Nanobody mutations at a helical site on a glutathione S-transferase family protein

A surface that mixes nonpolar and charged side chains poses a double problem: a binder must cover the greasy patches closely while leaving every polar group a partner or access to water. Our example is a largely helical site on a glutathione S-transferase family protein from Alphaproteobacteria, and the binder is a nanobody. All structures and binding effects here, however plausible, are computed rather than measured.

Target: MIVLHGRNDSTNVQKVLWLFDELGLEYERIDRGASFGGLDTPEYKALNPNSRVPTIEHDGLVMWESHAILRHYARLHPKAGMLPSDPADMLRVDMALDWNHLVLWAGFRLAYLKLATGQAEKGDPAVTAELEAGARNFAGFEWLLGDRPHVGGAAFSIGDIPLAVSVHRYLWMGGSLENWPKVQAWHERVSARPAYAARMIARAS

Starting nanobody: DVQLQESGGGLVQAGGSLRLSCAASGSISSFFVVGWWRQAPGKEREFVARIMNSGSTSLADSVKGRFTISIDSAENTLALQMNRLKPEDTAVYYCFAEDIKAYWGQGTQVTVSS

Co-folded model of the target and the binder:
Amino acid sequence: MIVLHGRNDSTNVQKVLWLFDELGLEYERIDRGASFGGLDTPEYKALNPNSRVPTIEHDGLVMWESHAILRHYARLHPKAGMLPSDPADMLRVDMALDWNHLVLWAGFRLAYLKLATGQAEKGDPAVTAELEAGARNFAGFEWLLGDRPHVGGAAFSIGDIPLAVSVHRYLWMGGSLENWPKVQAWHERVSARPAYAARMIARAS
Amino acid sequence: DVQLQESGGGLVQAGGSLRLSCAASGSISSFFVVGWWRQAPGKEREFVARIMNSGSTSLADSVKGRFTISIDSAENTLALQMNRLKPEDTAVYYCFAEDIKAYWGQGTQVTVSS
């Protein structure tokens, strides 16, 4: 039995839940973090010393770091095709995973926190300026896509999931993709997946 | 604080049609996402259809080709046109809207008799 610790509206928890939907995995989810608490106890710190979500327990193995979890389960289910077999495509998946974490999301995170915590309202000039600055990184995303429909090639893969979560938040904050036609087309494709509606819009347990 | 009100539910024979409407206290076209979810007895609430502020639309596989989602800007309503209804479509249908916060309507019952 897979046990996932994390509230279903956490950016990083959503990445893992999305993959679990794509793989058709069964799991138990325990609400933790934010108003649910439960991260700063000796018991939880024994599982995850960083006091963060997601944390997974599965058959005596304890896992944290959402992108490591994505790679782990994609490797366990190779027939689902969530990792491309071609080495160049796999490299682009790895680039997307790292780049999303270190560049794309990093460029939006401050604006997101201001809005999510109520420190600012939608349309605040400082938030708008931060979104515009972060959106310059979409040039890198356009480059990464090239003429491919997904970062890993013809098929949707774990490389797309974190990017889709970041772009969803960008749009939620009032951002526009009109100047980024490849990213816009890509978002139309990935947002049509059932897991997107289930995890990004309505947070099913 | 946004209020959502569904209307248009009811009893219909299989193969029939219904049109659900959702009125919002604020401008329906200004939300990041608007949509419809449904919940059958003893089941989890499930996605039906949504429109994002980008204009992007998506429907659940189970209703594609039968249901249509639209915004009527003049009436300030979100609509769900449901055609070729099946008994499996029987559920309470909830209007959903999100800007910074998520809002749900009270729900409207749709019952499809075989």

Numbering is sequential along each chain, not by an antibody convention. Each step mutates the nanobody and is compared with the current lead, initially the starting sequence.

1. We begin in CDR2 with p.Met52Ile, where methionine rests against the target's His187. The mutation is predicted to impair binding severely and is dropped. No reliable binding geometry emerges, so we can only suggest that a stiff, β-branched residue cannot follow methionine's path.

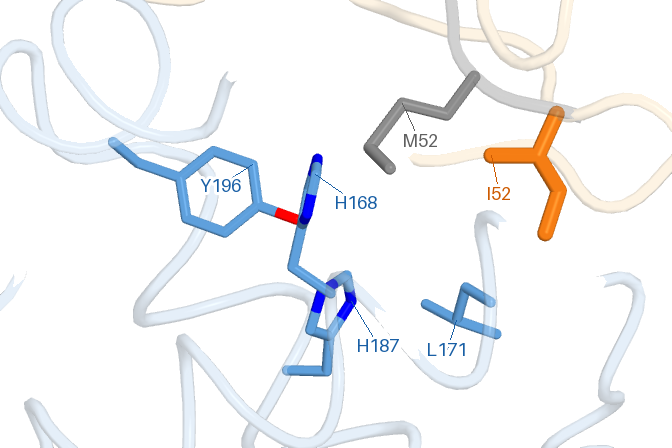
The p.Met52Ile site near target His187 and Tyr196, with the old side chain gray, the new one orange and target residues blue. Dashes in these pictures mark polar contacts in a single prediction; a bond that most other predictions lack is treated as absent in the text.

2. At the base of CDR3, p.Phe96Leu replaces a ring that contacts target Ile201. This is predicted to be beneficial, and the variant becomes the current lead. Leucine touches both Ile201 and Ala202, while nanobody Trp104 also reaches Ala202. The backbone of nanobody Ile100 gains a hydrogen bond to target Arg203, and a new bond from Asp99 to target Trp172 replaces those from Glu98 and the Asp99 backbone. The smaller side chain may let the surfaces settle together.

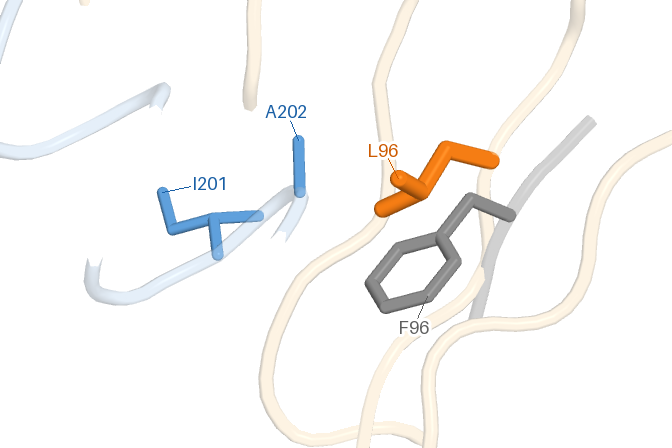
The p.Phe96Leu site with target Ile201 and Ala202.

3. In CDR2, p.Arg50Lys alters a residue that lies against target Ile201 and hydrogen-bonds to Ser191 at both backbone and side chain. A large deleterious effect is predicted, so arginine stays. Lysine keeps the Ile201 contact and the backbone bond but loses the other, and nanobody Met52 parts from target His187. Charge is conserved, which suggests that the reach and multiple donors of the guanidinium group matter.

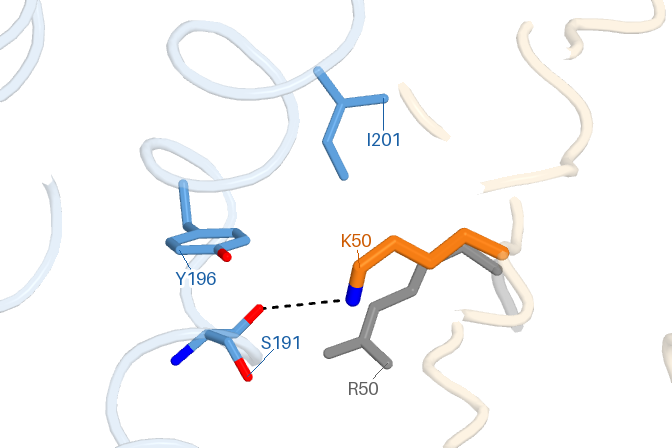
The p.Arg50Lys site with target Ser191, Tyr196 and Ile201.

4. Next is p.Ser56Tyr, at a CDR2 serine that only grazes target Glu188 in the current lead. It is predicted to impair binding greatly and is set aside. The variant cannot be placed with confidence; perhaps this edge has no room for a ring.

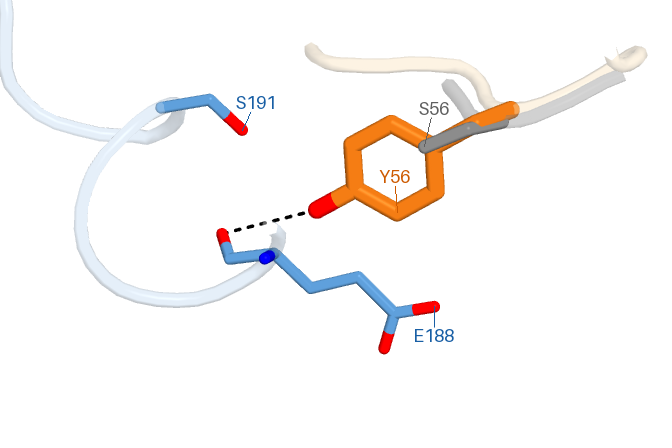
The p.Ser56Tyr site with target Glu188 and Ser191.

5. With p.Asp99Asn, CDR3 loses a charge that forms a salt bridge with target Lys122; the aspartate also touches and hydrogen-bonds to Trp172. The change is predicted to be deleterious, and the lead stands. Asparagine bonds to Trp172 only through its backbone, and the salt bridge disappears. Contacts shift elsewhere too, with nanobody Trp37 and Met52 losing partners while Ser58 and Glu98 gain hydrogen bonds. These gains apparently cannot replace the ion pair and lost packing.

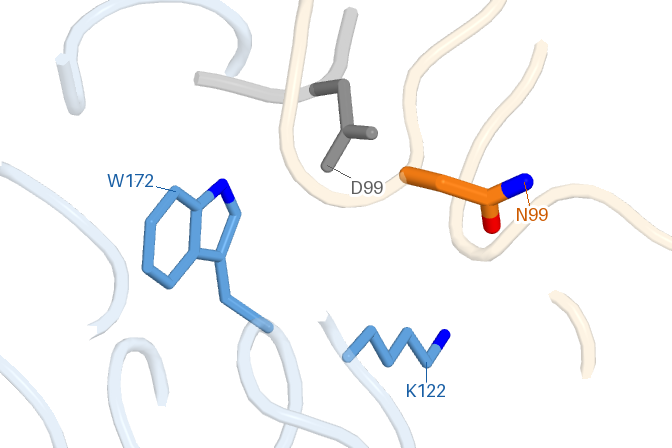
The p.Asp99Asn site with target Lys122 and Trp172.

6. Turning to CDR1, p.Phe32Met replaces a ring nestled against target His168, Leu171 and Trp172. Methionine is predicted to impair binding strongly and is not kept. It touches the same residues, so the contacts alone do not explain the result. A flexible chain may fill this space less well than a rigid, flat ring.

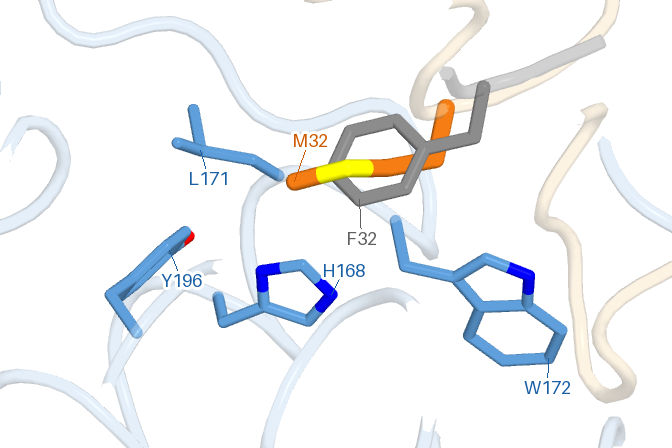
The p.Phe32Met site with target His168, Leu171, Trp172 and Tyr196.

7. The mutation p.Phe32Gly removes that same side chain from the target's His168, Leu171 and Trp172 altogether. This is predicted to be highly deleterious, and phenylalanine remains. No dependable complex is modelled. Glycine presumably leaves the patch uncovered and loosens the loop.

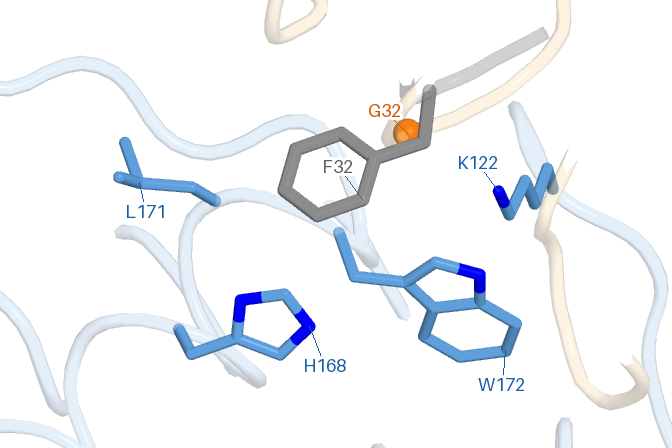
The p.Phe32Gly site with target His168, Leu171 and Trp172.

8. Back in CDR2, p.Met52Tyr puts an aromatic residue where methionine meets target His187. It is predicted to impair binding sharply, so the lead is unchanged. Tyrosine hydrogen-bonds to target Tyr196 but gives up His187. Taken with isoleucine, this suggests a need for a slender, flexible chain.

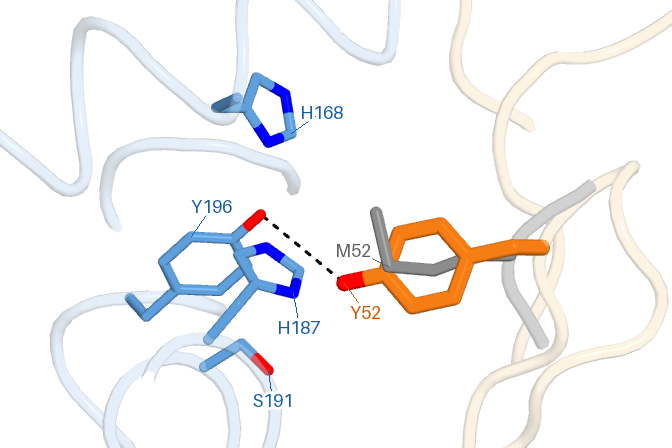
The p.Met52Tyr site with target His168, His187, Ser191 and Tyr196.

9. In p.Phe32Tyr, a hydroxyl is added to the ring that contacts target His168, Leu171 and Trp172. The effect is predicted to be strongly deleterious, and the variant is discarded. Its placement is uncertain, but the hydroxyl may be crowded or buried without a partner. Aromaticity alone seems insufficient.

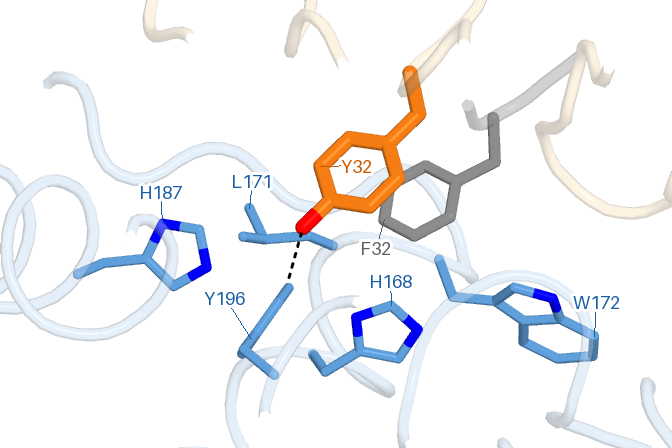
The p.Phe32Tyr site with target His168, Leu171, Trp172 and His187.

10. Now p.Phe32Ser offers those same target residues a small polar group in place of the ring. Serine is predicted to impair binding heavily and is left behind, with no trustworthy geometry to inspect. Together, the substitutions here point to a site that needs phenylalanine's size, shape and nonpolar character.

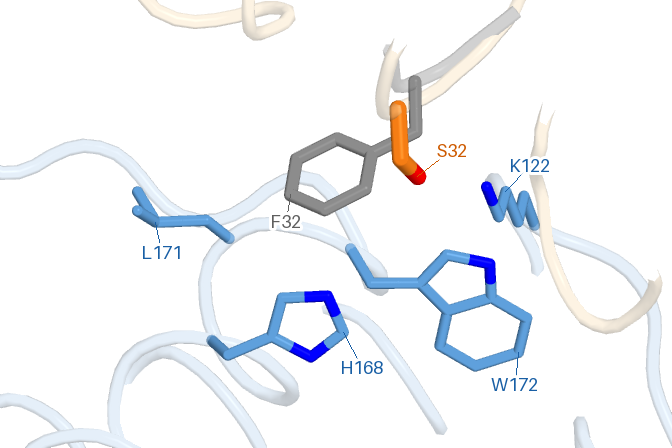
The p.Phe32Ser site with target His168, Leu171 and Trp172.

11. In CDR3, p.Ile100Leu moves the branch point of a residue that touches target Ala116 and Trp172 and bonds through its backbone to Arg203. The swap is predicted to improve binding and joins p.Phe96Leu in the current lead. The contacts are unchanged and offer no explanation, though leucine may fit with less strain.

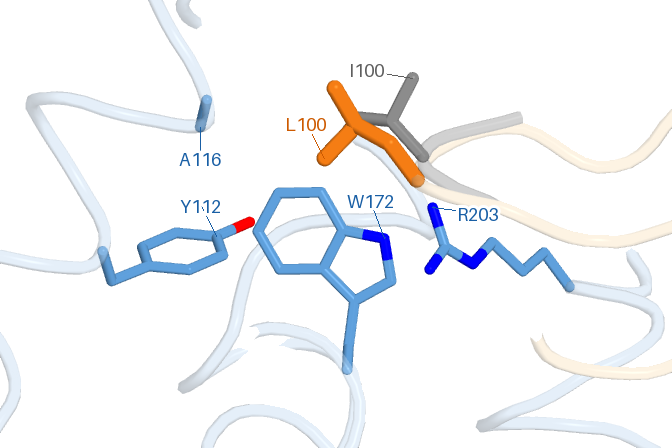
The p.Ile100Leu site with target Tyr112, Ala116, Trp172 and Arg203.

12. Its neighbor, mutated in p.Lys101Gly, makes no persistent contact with the target. Glycine is predicted to be very deleterious, so lysine is retained. The variant has no well-defined placement, and lost side-chain contacts cannot account for this. Extra backbone freedom may disorder CDR3.

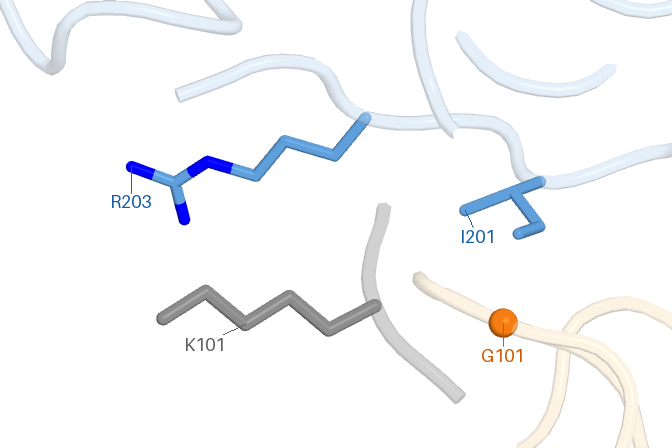
The p.Lys101Gly site with target Ile201 and Arg203.

13. With p.Leu96Tyr, a ring returns to the base of CDR3, where leucine now contacts target Ala202. This is predicted to impair binding drastically, and leucine stays. No convincing complex results. Since leucine also outperforms phenylalanine, the space probably suits a compact aliphatic group.

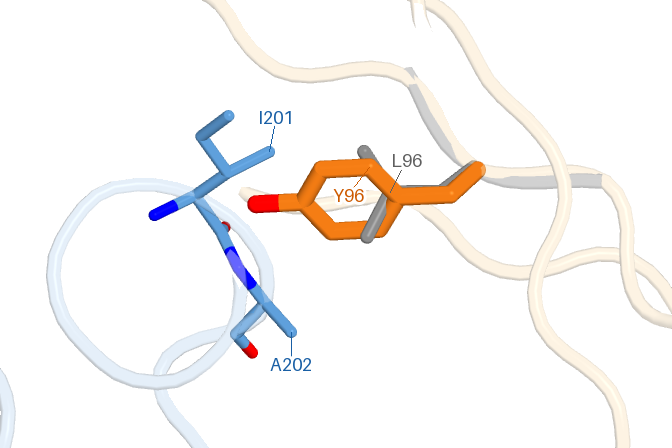
The p.Leu96Tyr variant overlaid on the lead's pose, with target Ile201 and Ala202.

14. At the end of CDR2, p.Ser58Ala removes the hydroxyl from a residue that just brushes target Ala192. The mutation is predicted to be beneficial and enters the current lead. Alanine sits against Ala192, a nonpolar pairing that probably avoids the cost of stripping water from a hydroxyl.

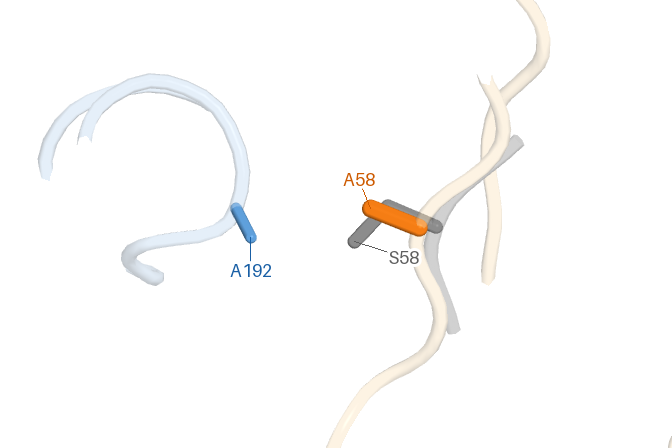
The p.Ser58Ala site with target Ala192.

15. The CDR3 mutation p.Asp99Tyr replaces the carboxylate that pairs with target Lys122 and hydrogen-bonds to Trp172. Tyrosine is predicted to impair binding severely and is not adopted. It leans on Lys122 but makes neither polar interaction, while nanobody Leu100 loses target Ala116 and its backbone bond to Arg203. As with asparagine, the missing charge is a likely cause, here perhaps compounded by bulk.

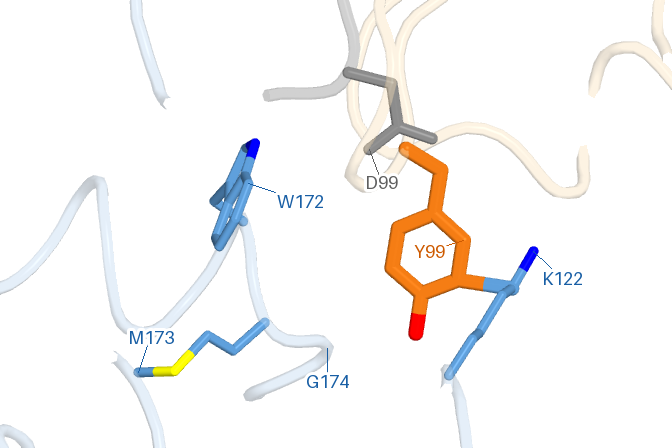
The p.Asp99Tyr site with target Lys122, Trp172, Met173 and Gly174.

The best design overall is p.Ser58Ala/p.Phe96Leu/p.Ile100Leu. It has a confidently modelled interface and is predicted to bind far better than the starting nanobody.

Final nanobody: DVQLQESGGGLVQAGGSLRLSCAASGSISSFFVVGWWRQAPGKEREFVARIMNSGSTALADSVKGRFTISIDSAENTLALQMNRLKPEDTAVYYCLAEDLKAYWGQGTQVTVSS

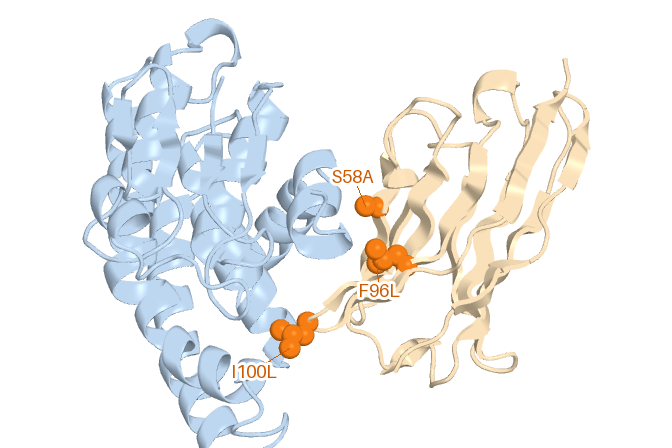
The final complex, with the target pale blue, the nanobody pale orange and the side chains that differ from the start as orange spheres.

What does this target want? The predictions favor closely fitted nonpolar side chains: nanobody Phe32 against target His168, Leu171 and Trp172, flexible Met52 against His187, small Ala58 against Ala192, Leu96 against Ile201 and Ala202, and Leu100 against Ala116 and Trp172. Nanobody Val33, Trp37, Phe47 and Trp104 help cover the target's Ala197, Ile201 and Ala202, although they are not varied here.

Among polar residues, the predictions favor nanobody Arg50 for its bonds to target Ser191, Asp99 for Lys122 and Trp172, and small Ser56, which hydrogen-bonds to Glu188 in the final model. Nanobody Glu98, also untested, pairs with target Arg203. The changes to avoid, by these predictions, are tyrosine at nanobody positions 32, 52, 56, 96 or 99, a smaller or more flexible residue at 32, lysine at 50, β-branching at 52, loss of the charge at 99 and glycine at 101.